# Side-chain swaps in a nanobody against a DUF2093 protein

Target, a DUF2093 domain-containing protein from Alphaproteobacteria (possibly a single domain of it): MNFLDPVPLQREARIKYLDADFQVLREGDFVRCASTGDPIRLDNLRYWDVARQQPFSSAALAFEAFLKTLP

Starting binder, a 125-residue nanobody: QVQLQESGGGLVQPGGSLRLSCAASGFTLSNAIMGWFRQAPGKEREFVAASDGSTGTTNYADSVKGRFTISTDNAKNTVYLQMNSLNSGDTAVYYCAAMVFRVSRSGRVGFRNYWGQGTQVTVSS

Co-folded model of the target and the binder:
């Protein structure tokens, strides 16, 4: 740890989303909501589309994305 | 594996009724939002109705409210769309769709989206 860096930098994580959990491929503090681009801290990450590998800030945003999906 | 199979489409006169069925396998309806969508020739696919299997909440497109009813039979793992007072604007291929959830003990929700093959509904004089 470099103590000359007094404010920790937030880093985007790389995540593999699974049906019941996720795997951290590269450590970080957040991922970005696929709908809004807003950061989601990993502690708050609750919703994701497994097939598209896309996280969402809320259930409502995930549902809106589903409604826009075309075959 | 998840599969959705629509049935019940056909030819019907204006003012008539028809009931579509969507038999689901590979998941329990209570773990999904089930939906009906339709696509008329030359148009984009549009939302018709949805049922949240966990809450029982339903939603309908304005164009079908009061005429169409979405319902479920959990024992048969089947979703229905009862269509009444049909008119020519209802002619389309109707698709069953599912947003299937897996909820972990920590409250995390992974989901996958699935589509059926479609069933044709034709309303003609």
């Amino acid at each position: 740890m470099n103590f000359l860096d007094p404010v920790p930098l937030q880093r985007e994580a790389r995540i593999k989303y699974l049906d019941a959990d996720f795997q951290v491929l590269r450590e970080g503090d957040f991922v970005r909501c696929a709908s809004t681009g807003d950061p989601i801290r990993l502690d708050n990450l609750r919703y994701w589309d497994v097939a598209r590998q896309q996280p969402f800030s809320s259930a409502a945003l995930a549902f809106e994305a589903f409604l826009k999906t075309l075959p | 594996q998840v599969q959705l199979q629509e049935s019940g489409g056909g030819l019907v006169q204006p003012g008539g009724s028809l009931r579509l069925s969507c038999a689901a396998s590979g998941f329990t309806l209570s773990n999904a939002i089930m939906g009906w969508f339709r696509q008329a020739p030359g148009k984009e696919r549009e939302f018709v109705a949805a049922s949240d299997g966990s809450t029982g909440t339903t939603n309908y497109a304005d164009s079908v409210k009061g005429r169409f009813t979405i319902s479920t039979d959990n024992a048969k793992n089947t979703v229905y769309l009862q269509m009444n007072s049909l008119n020519s604007g209802d002619t389309a291929v109707y698709y069953c769709a599912a947003m299937v959830f897996r909820v972990s003990r920590s409250g995390r929700v992974g989901f996958r989206n699935y589509w059926g093959q479609g069933t044709q509904v034709t309303v003609s004089s």

The site has a largely hydrophobic helical face, including target A62, F63, F66 and L67, along with loops carrying D19, A20 and R46 through D49. The binder's framework, CDR1 and CDR2 meet the helical face, while CDR3 reaches both that face and the loops. Numbering is sequential along each chain and follows no antibody scheme.

All structures and effects reported here are computed, not measured. Each candidate carries swaps in the baseline, the best binder so far, and is compared with it.

## 1. R102->K/G110->Y

In CDR3, R102 rests against target D19 and A20, and G110 grazes target D19, W48 and V50. R102->K/G110->Y is predicted to impair binding. No reliable pose emerges, so the new contacts are unknown. Lysine keeps the charge, which makes the bulky tyrosine the likelier cause, though neither swap is isolated.

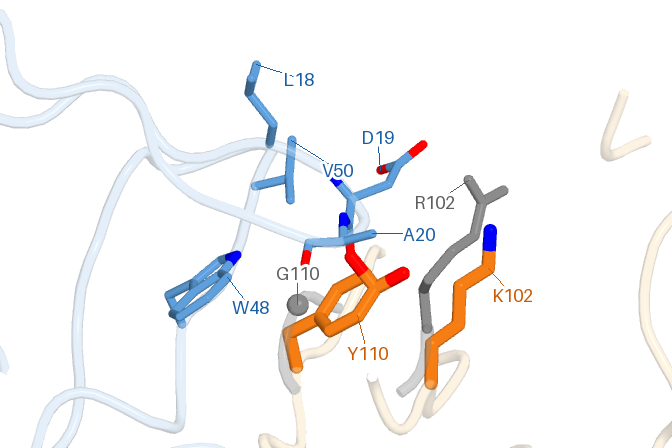
R102->K/G110->Y near target D19, A20, W48 and V50, with old side chains gray, new ones orange and target residues blue. Each close-up shows one of several predicted models, with close polar atoms joined by dashes; the text goes by what most predictions agree on, which may be fewer bonds.

## 2. F111->L/N113->L

In CDR3, F111 lies against target W48, D49, F56 and A62, and its backbone hydrogen-bonds to those of W48 and V50. N113 hydrogen-bonds to target D49 and touches F66. For F111->L/N113->L, predicted binding is lower, and the placement is uncertain. The leucines remove both an aromatic ring and a polar partner for D49, and either loss could matter.

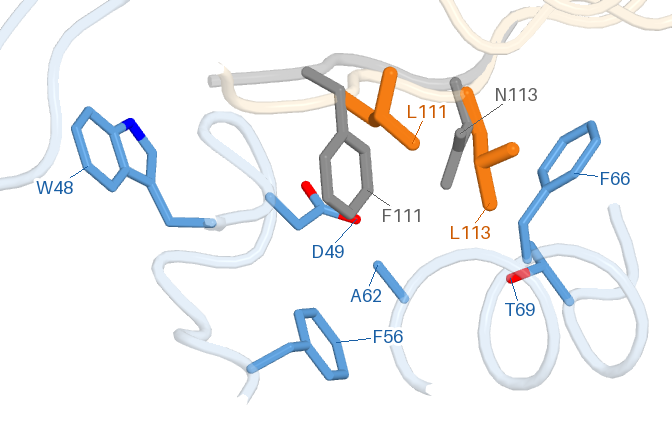
F111->L/N113->L laid onto the earlier design's pose, near target W48, D49, F56, A62 and F66.

## 3. F111->T/N113->R

These swaps again replace the ring beside target W48 and F56 and the amide bonded to target D49. The F111->T/N113->R variant is modelled as a worse binder than the baseline, with no dependable pose. Arginine could in principle pair with D49, but threonine is probably too small to stand in for phenylalanine.

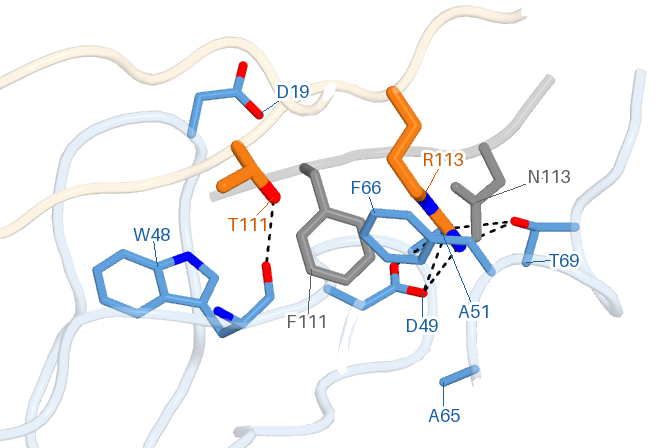
F111->T/N113->R near target W48, D49 and F66.

## 4. M99->L/R102->S

CDR3's M99 spans target A62, F63 and F66, while R102 touches target D19 and A20. The modelled interface after M99->L/R102->S is plausibly as stable as before. L99 reaches only F63, and S102 only D19. Some of the old packing seems dispensable, unless the swaps offset each other. The baseline stays.

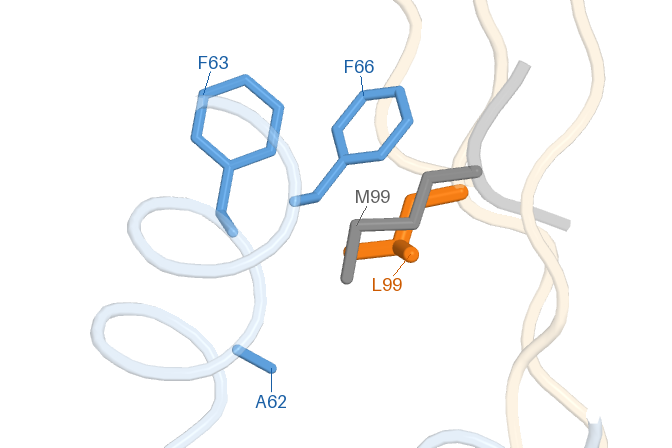
M99->L beside target A62, F63 and F66.

## 5. F111->K

This swap changes only the ring that sits among target W48, D49, F56 and A62. F111->K is predicted to weaken binding, and its pose is unresolved. The phenylalanine side chain evidently matters: lysine can still offer backbone hydrogen bonds, but its charged tip probably suits the mostly nonpolar surroundings poorly.

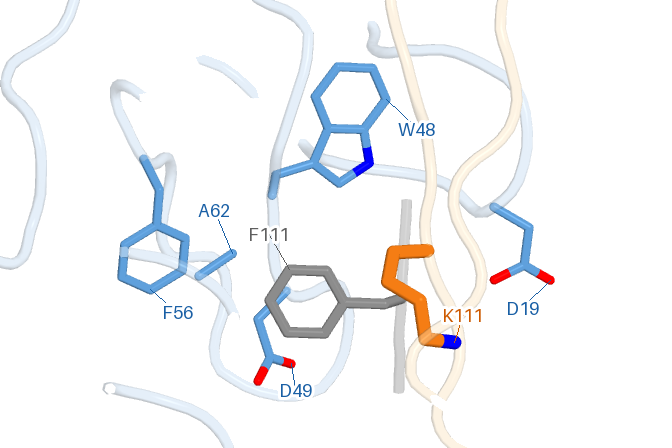
F111->K among target W48, D49, F56 and A62.

## 6. A98->P/G107->L

Both CDR3 residues make only glancing contact, A98 with target F66 and G107 with target R46. For A98->P/G107->L, expected binding is lower, with no trustworthy pose. Such light contacts explain little. Proline and the loss of a glycine both restrict the backbone, so the loop may change shape.

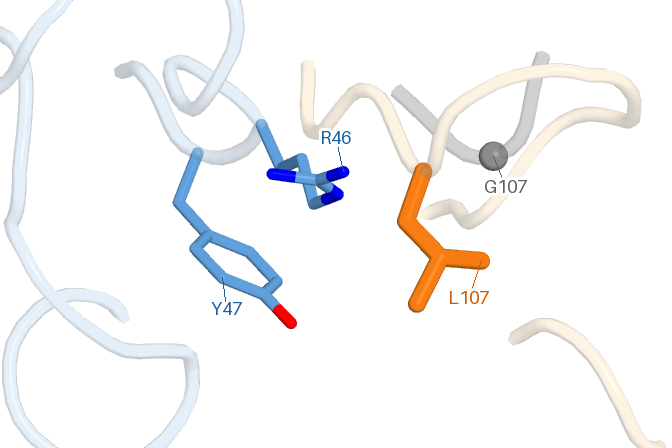
G107->L near target R46 and Y47.

## 7. F111->R/N113->D

F111 nestles by target W48 and F56, and N113 hydrogen-bonds to target D49. The F111->R/N113->D variant comes out as a weaker predicted binder than the baseline and cannot be placed with confidence. Arginine brings charge to a largely nonpolar spot, and aspartate may repel D49. Their effects cannot be separated.

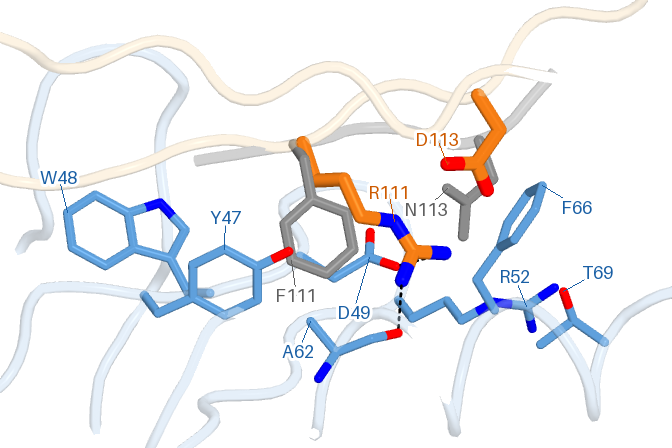
F111->R/N113->D near target W48, D49, A62 and F66.

## 8. V109->P/G110->H

CDR3's V109 pairs its backbone with target R46 and W48 and leans on Y47, while G110 brushes target D19, W48 and V50. The computed interface after V109->P/G110->H is plausibly less stable, and its geometry is uncertain. Proline has no backbone NH to donate, which could disrupt the pairing, and histidine may crowd the space around 110.

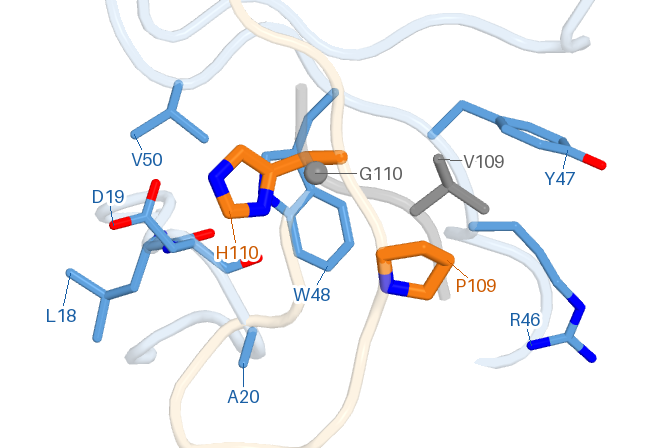
V109->P/G110->H laid onto the earlier design's pose, near target D19, R46, Y47, W48 and V50.

## 9. M99->V/S104->Y

M99 covers target A62, F63 and F66, and S104, also in CDR3, only skims target A20. M99->V/S104->Y reduces predicted binding and leaves no credible pose. Valine may be too short to reach the helix as methionine or leucine does, though the tyrosine could also be responsible.

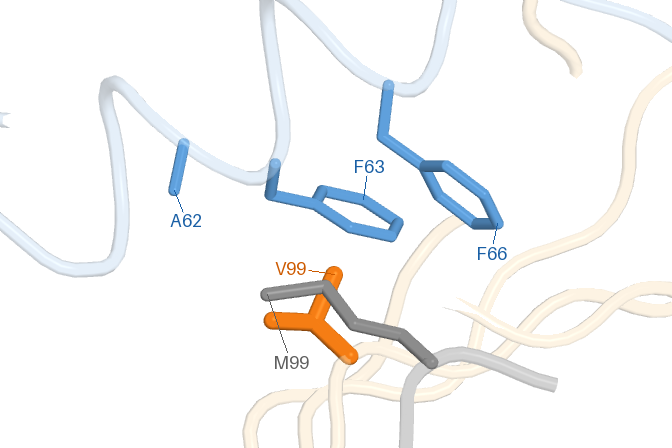
M99->V beside target A62, F63 and F66.

## 10. M99->Q/F111->L

Both original side chains touch target A62, with M99 extending to F63 and F66, and F111 to W48 and F56. For M99->Q/F111->L, modelled binding is lower, and the pose is in doubt. Glutamine is about as long as methionine but polar, and leucine lacks the flat ring, so both may weaken the hydrophobic packing.

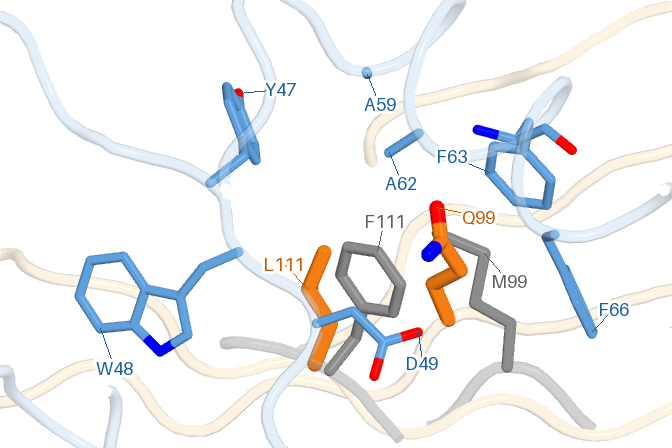
M99->Q/F111->L near target W48, A62, F63 and F66.

## 11. M99->R/N113->S

M99 and N113 share target F66, with M99 also on A62 and F63, and N113 bonded to D49. The M99->R/N113->S variant is expected to be a poorer binder than the baseline, and its position is unsettled. Arginine would put a charge against aromatic helix residues, and serine may fall short of D49. The starting design remains the baseline.

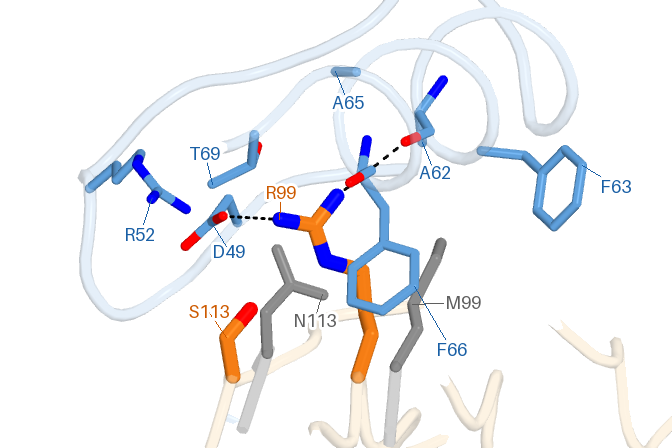
M99->R/N113->S near target D49, A62, F63 and F66.

## 12. S106->E

CDR3's S106 has no persistent contact with the target. The predicted interface after S106->E is plausibly far more stable. E106 has no persistent contact either, although binder framework F37 now touches target F66. The contacts do not explain so large a gain, which might come from loop shape or longer-range electrostatics. This candidate becomes the baseline.

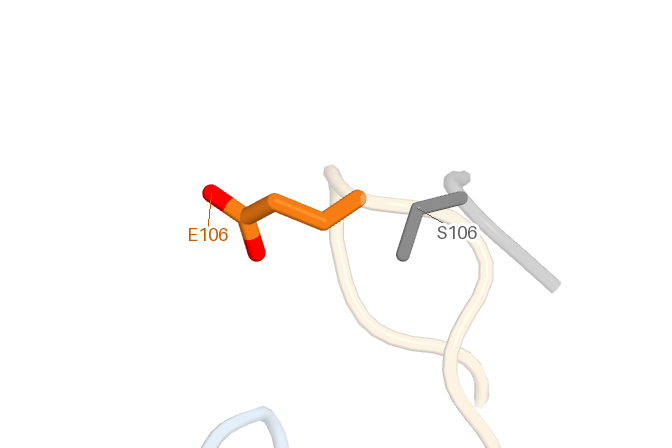
S106->E, with no target residue close enough to be drawn.

## 13. A50->V/R108->M

Binder A50, in CDR2, touches target F63, and CDR3's R108 lies on target F22 and W48. A50->V/R108->M is computed to impair binding. Both new residues keep those partners, but the binder framework loses the contacts of F37 with target F66 and W115 with target P71. A small shift in seating is possible, with neither swap singled out.

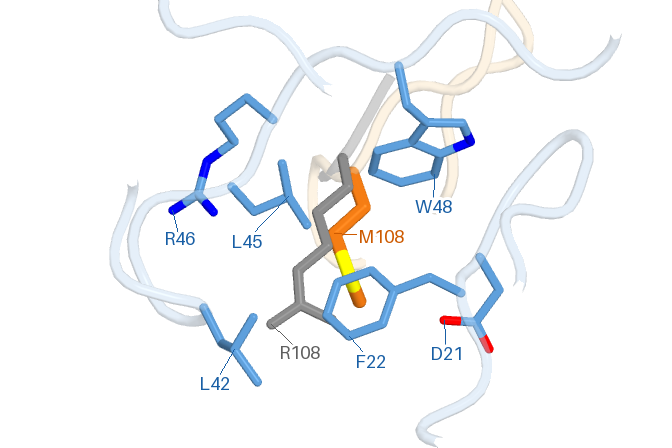
R108->M near target F22, R46 and W48.

## 14. A97->I/G110->R

A97, at the base of CDR3, touches target F66, and G110 sits lightly against target D19, W48 and V50. For A97->I/G110->R, predicted binding is far lower, with no convincing pose. Another large residue at 110 accompanies a loss, suggesting crowding, but the branched isoleucine may contribute.

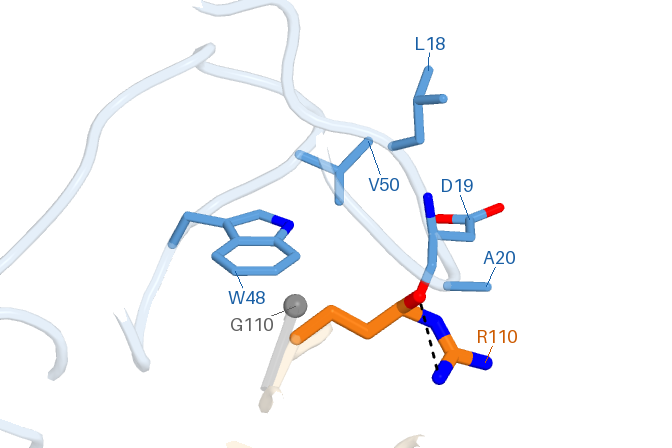
G110->R near target D19, A20, W48 and V50.

## 15. A97->F/N113->K

A97 and N113 both touch target F66, and N113 hydrogen-bonds to target D49. The A97->F/N113->K variant is predicted to be a better binder than the baseline.

F97 reaches both target F63 and F66. K113 keeps F66 and forms a salt bridge with D49, despite the like charge of target R52 nearby. Binder I33, E44 and F101 gain target A59, P71 and Y47, respectively, while binder R45, R108 and V109 lose L70, W48 and Y47. Aromatic packing and charge pairing may both help, and the two swaps carry forward together.

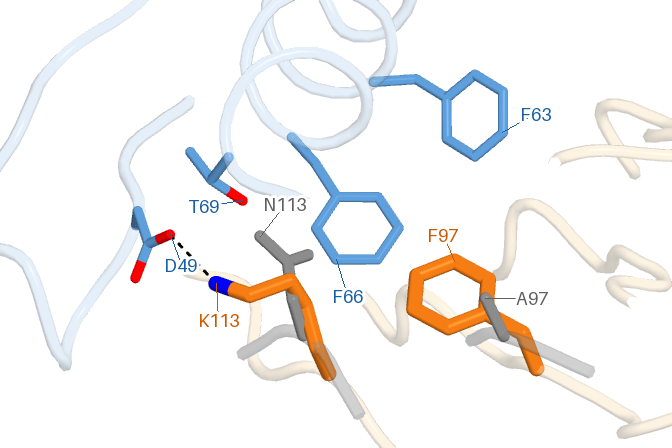
A97->F/N113->K beside target D49, F63 and F66.

## 16. G110->L

In the current baseline, G110 makes a backbone-to-backbone hydrogen bond with target D19. The modelled interface after G110->L is plausibly far less stable.

L110 presses on D19 and A20 without that bond. Binder R102 loses target D19, and V109 loses target A20 and W48. A new salt bridge from binder R108 to target D21 does not compensate. Glycine probably lets the backbones approach closely, which fits the losses seen with tyrosine, histidine and arginine here.

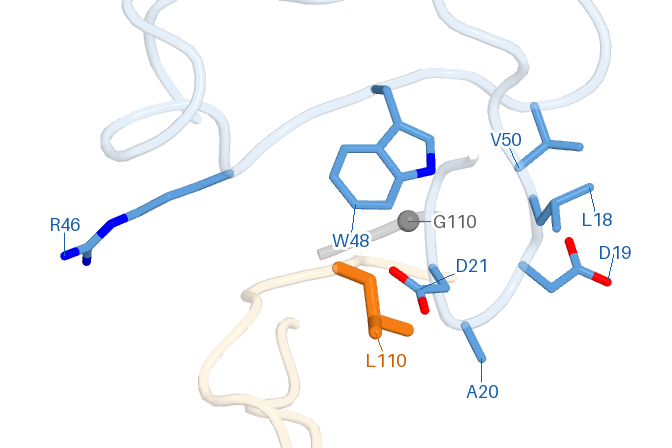
G110->L near target D19, A20, W48 and V50.

## 17. A50->M/R102->S

Binder A50 touches target F63, and R102 rests on target D19 and A20. A50->M/R102->S greatly improves predicted binding.

M50 lies on F63, while S102 keeps both loop contacts and adds a hydrogen bond to the backbone of D19. Methionine may cover the ring more fully, and the short serine seems suited to a close polar contact. Serine brought no net gain alongside M99->L, but that does not isolate either swap here. Both enter the baseline.

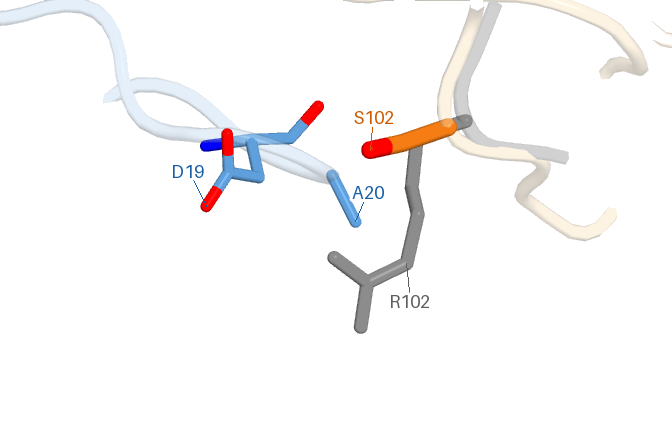
R102->S beside target D19 and A20.

## 18. M50->I

Binder M50 sits against target F63. For M50->I, computed binding is lower. I50 still touches F63, and binder F37 gains that contact while binder I33 loses it. Branching close to the backbone may disturb the packing around this ring, a reading that also fits the earlier valine. M50 stays.

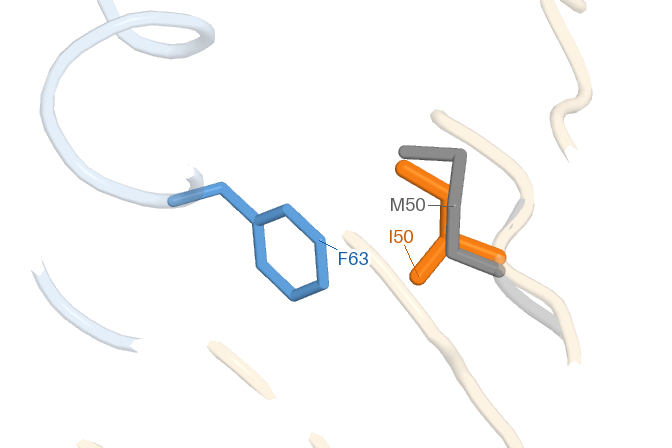
M50->I beside target F63.

## The resulting design

Candidate 17 is the best overall, carrying A50->M/A97->F/R102->S/S106->E/N113->K. It is predicted to bind far better than the start, with a confidently modelled interface.

Final sequence: QVQLQESGGGLVQPGGSLRLSCAASGFTLSNAIMGWFRQAPGKEREFVAMSDGSTGTTNYADSVKGRFTISTDNAKNTVYLQMNSLNSGDTAVYYCFAMVFSVSREGRVGFRKYWGQGTQVTVSS

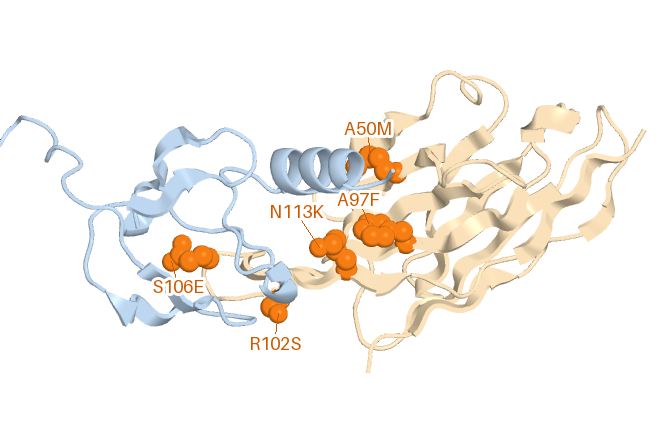
The whole final complex, with the target pale blue, the binder pale orange and the side chains that differ from the start as orange spheres.

## What the predictions favor

On the target's helical face, the predictions favor broad hydrophobic cover of F63, F66 and L67. Binder F97, M99 and M50 supply it, supported by I33, F37, F47 and W115. Flexible methionine fares better than isoleucine at 50. Leucine appears tolerable at 99, whereas valine, glutamine and arginine occur there only in weaker paired variants.

Along the target's loops, they favor a close backbone fit. Binder F111 pairs with the backbone of target W48 and V50 and sets its ring against W48, F56 and A62. Glycine at 110 and serine at 102 hydrogen-bond to the backbone of target D19.

Complementary charges complete the interface, with binder R112 meeting target D19 and K113 meeting target D49. In the final model E106 also forms a salt bridge with target R46, although that contact is absent when the swap first appears.

The clearest things to avoid are bulk at binder position 110 and loss of the ring at 111, where every replacement tried accompanies weaker predicted binding. Proline at 98 or 109 and an acid at 113 also look unfavorable, though the evidence comes only from paired swaps.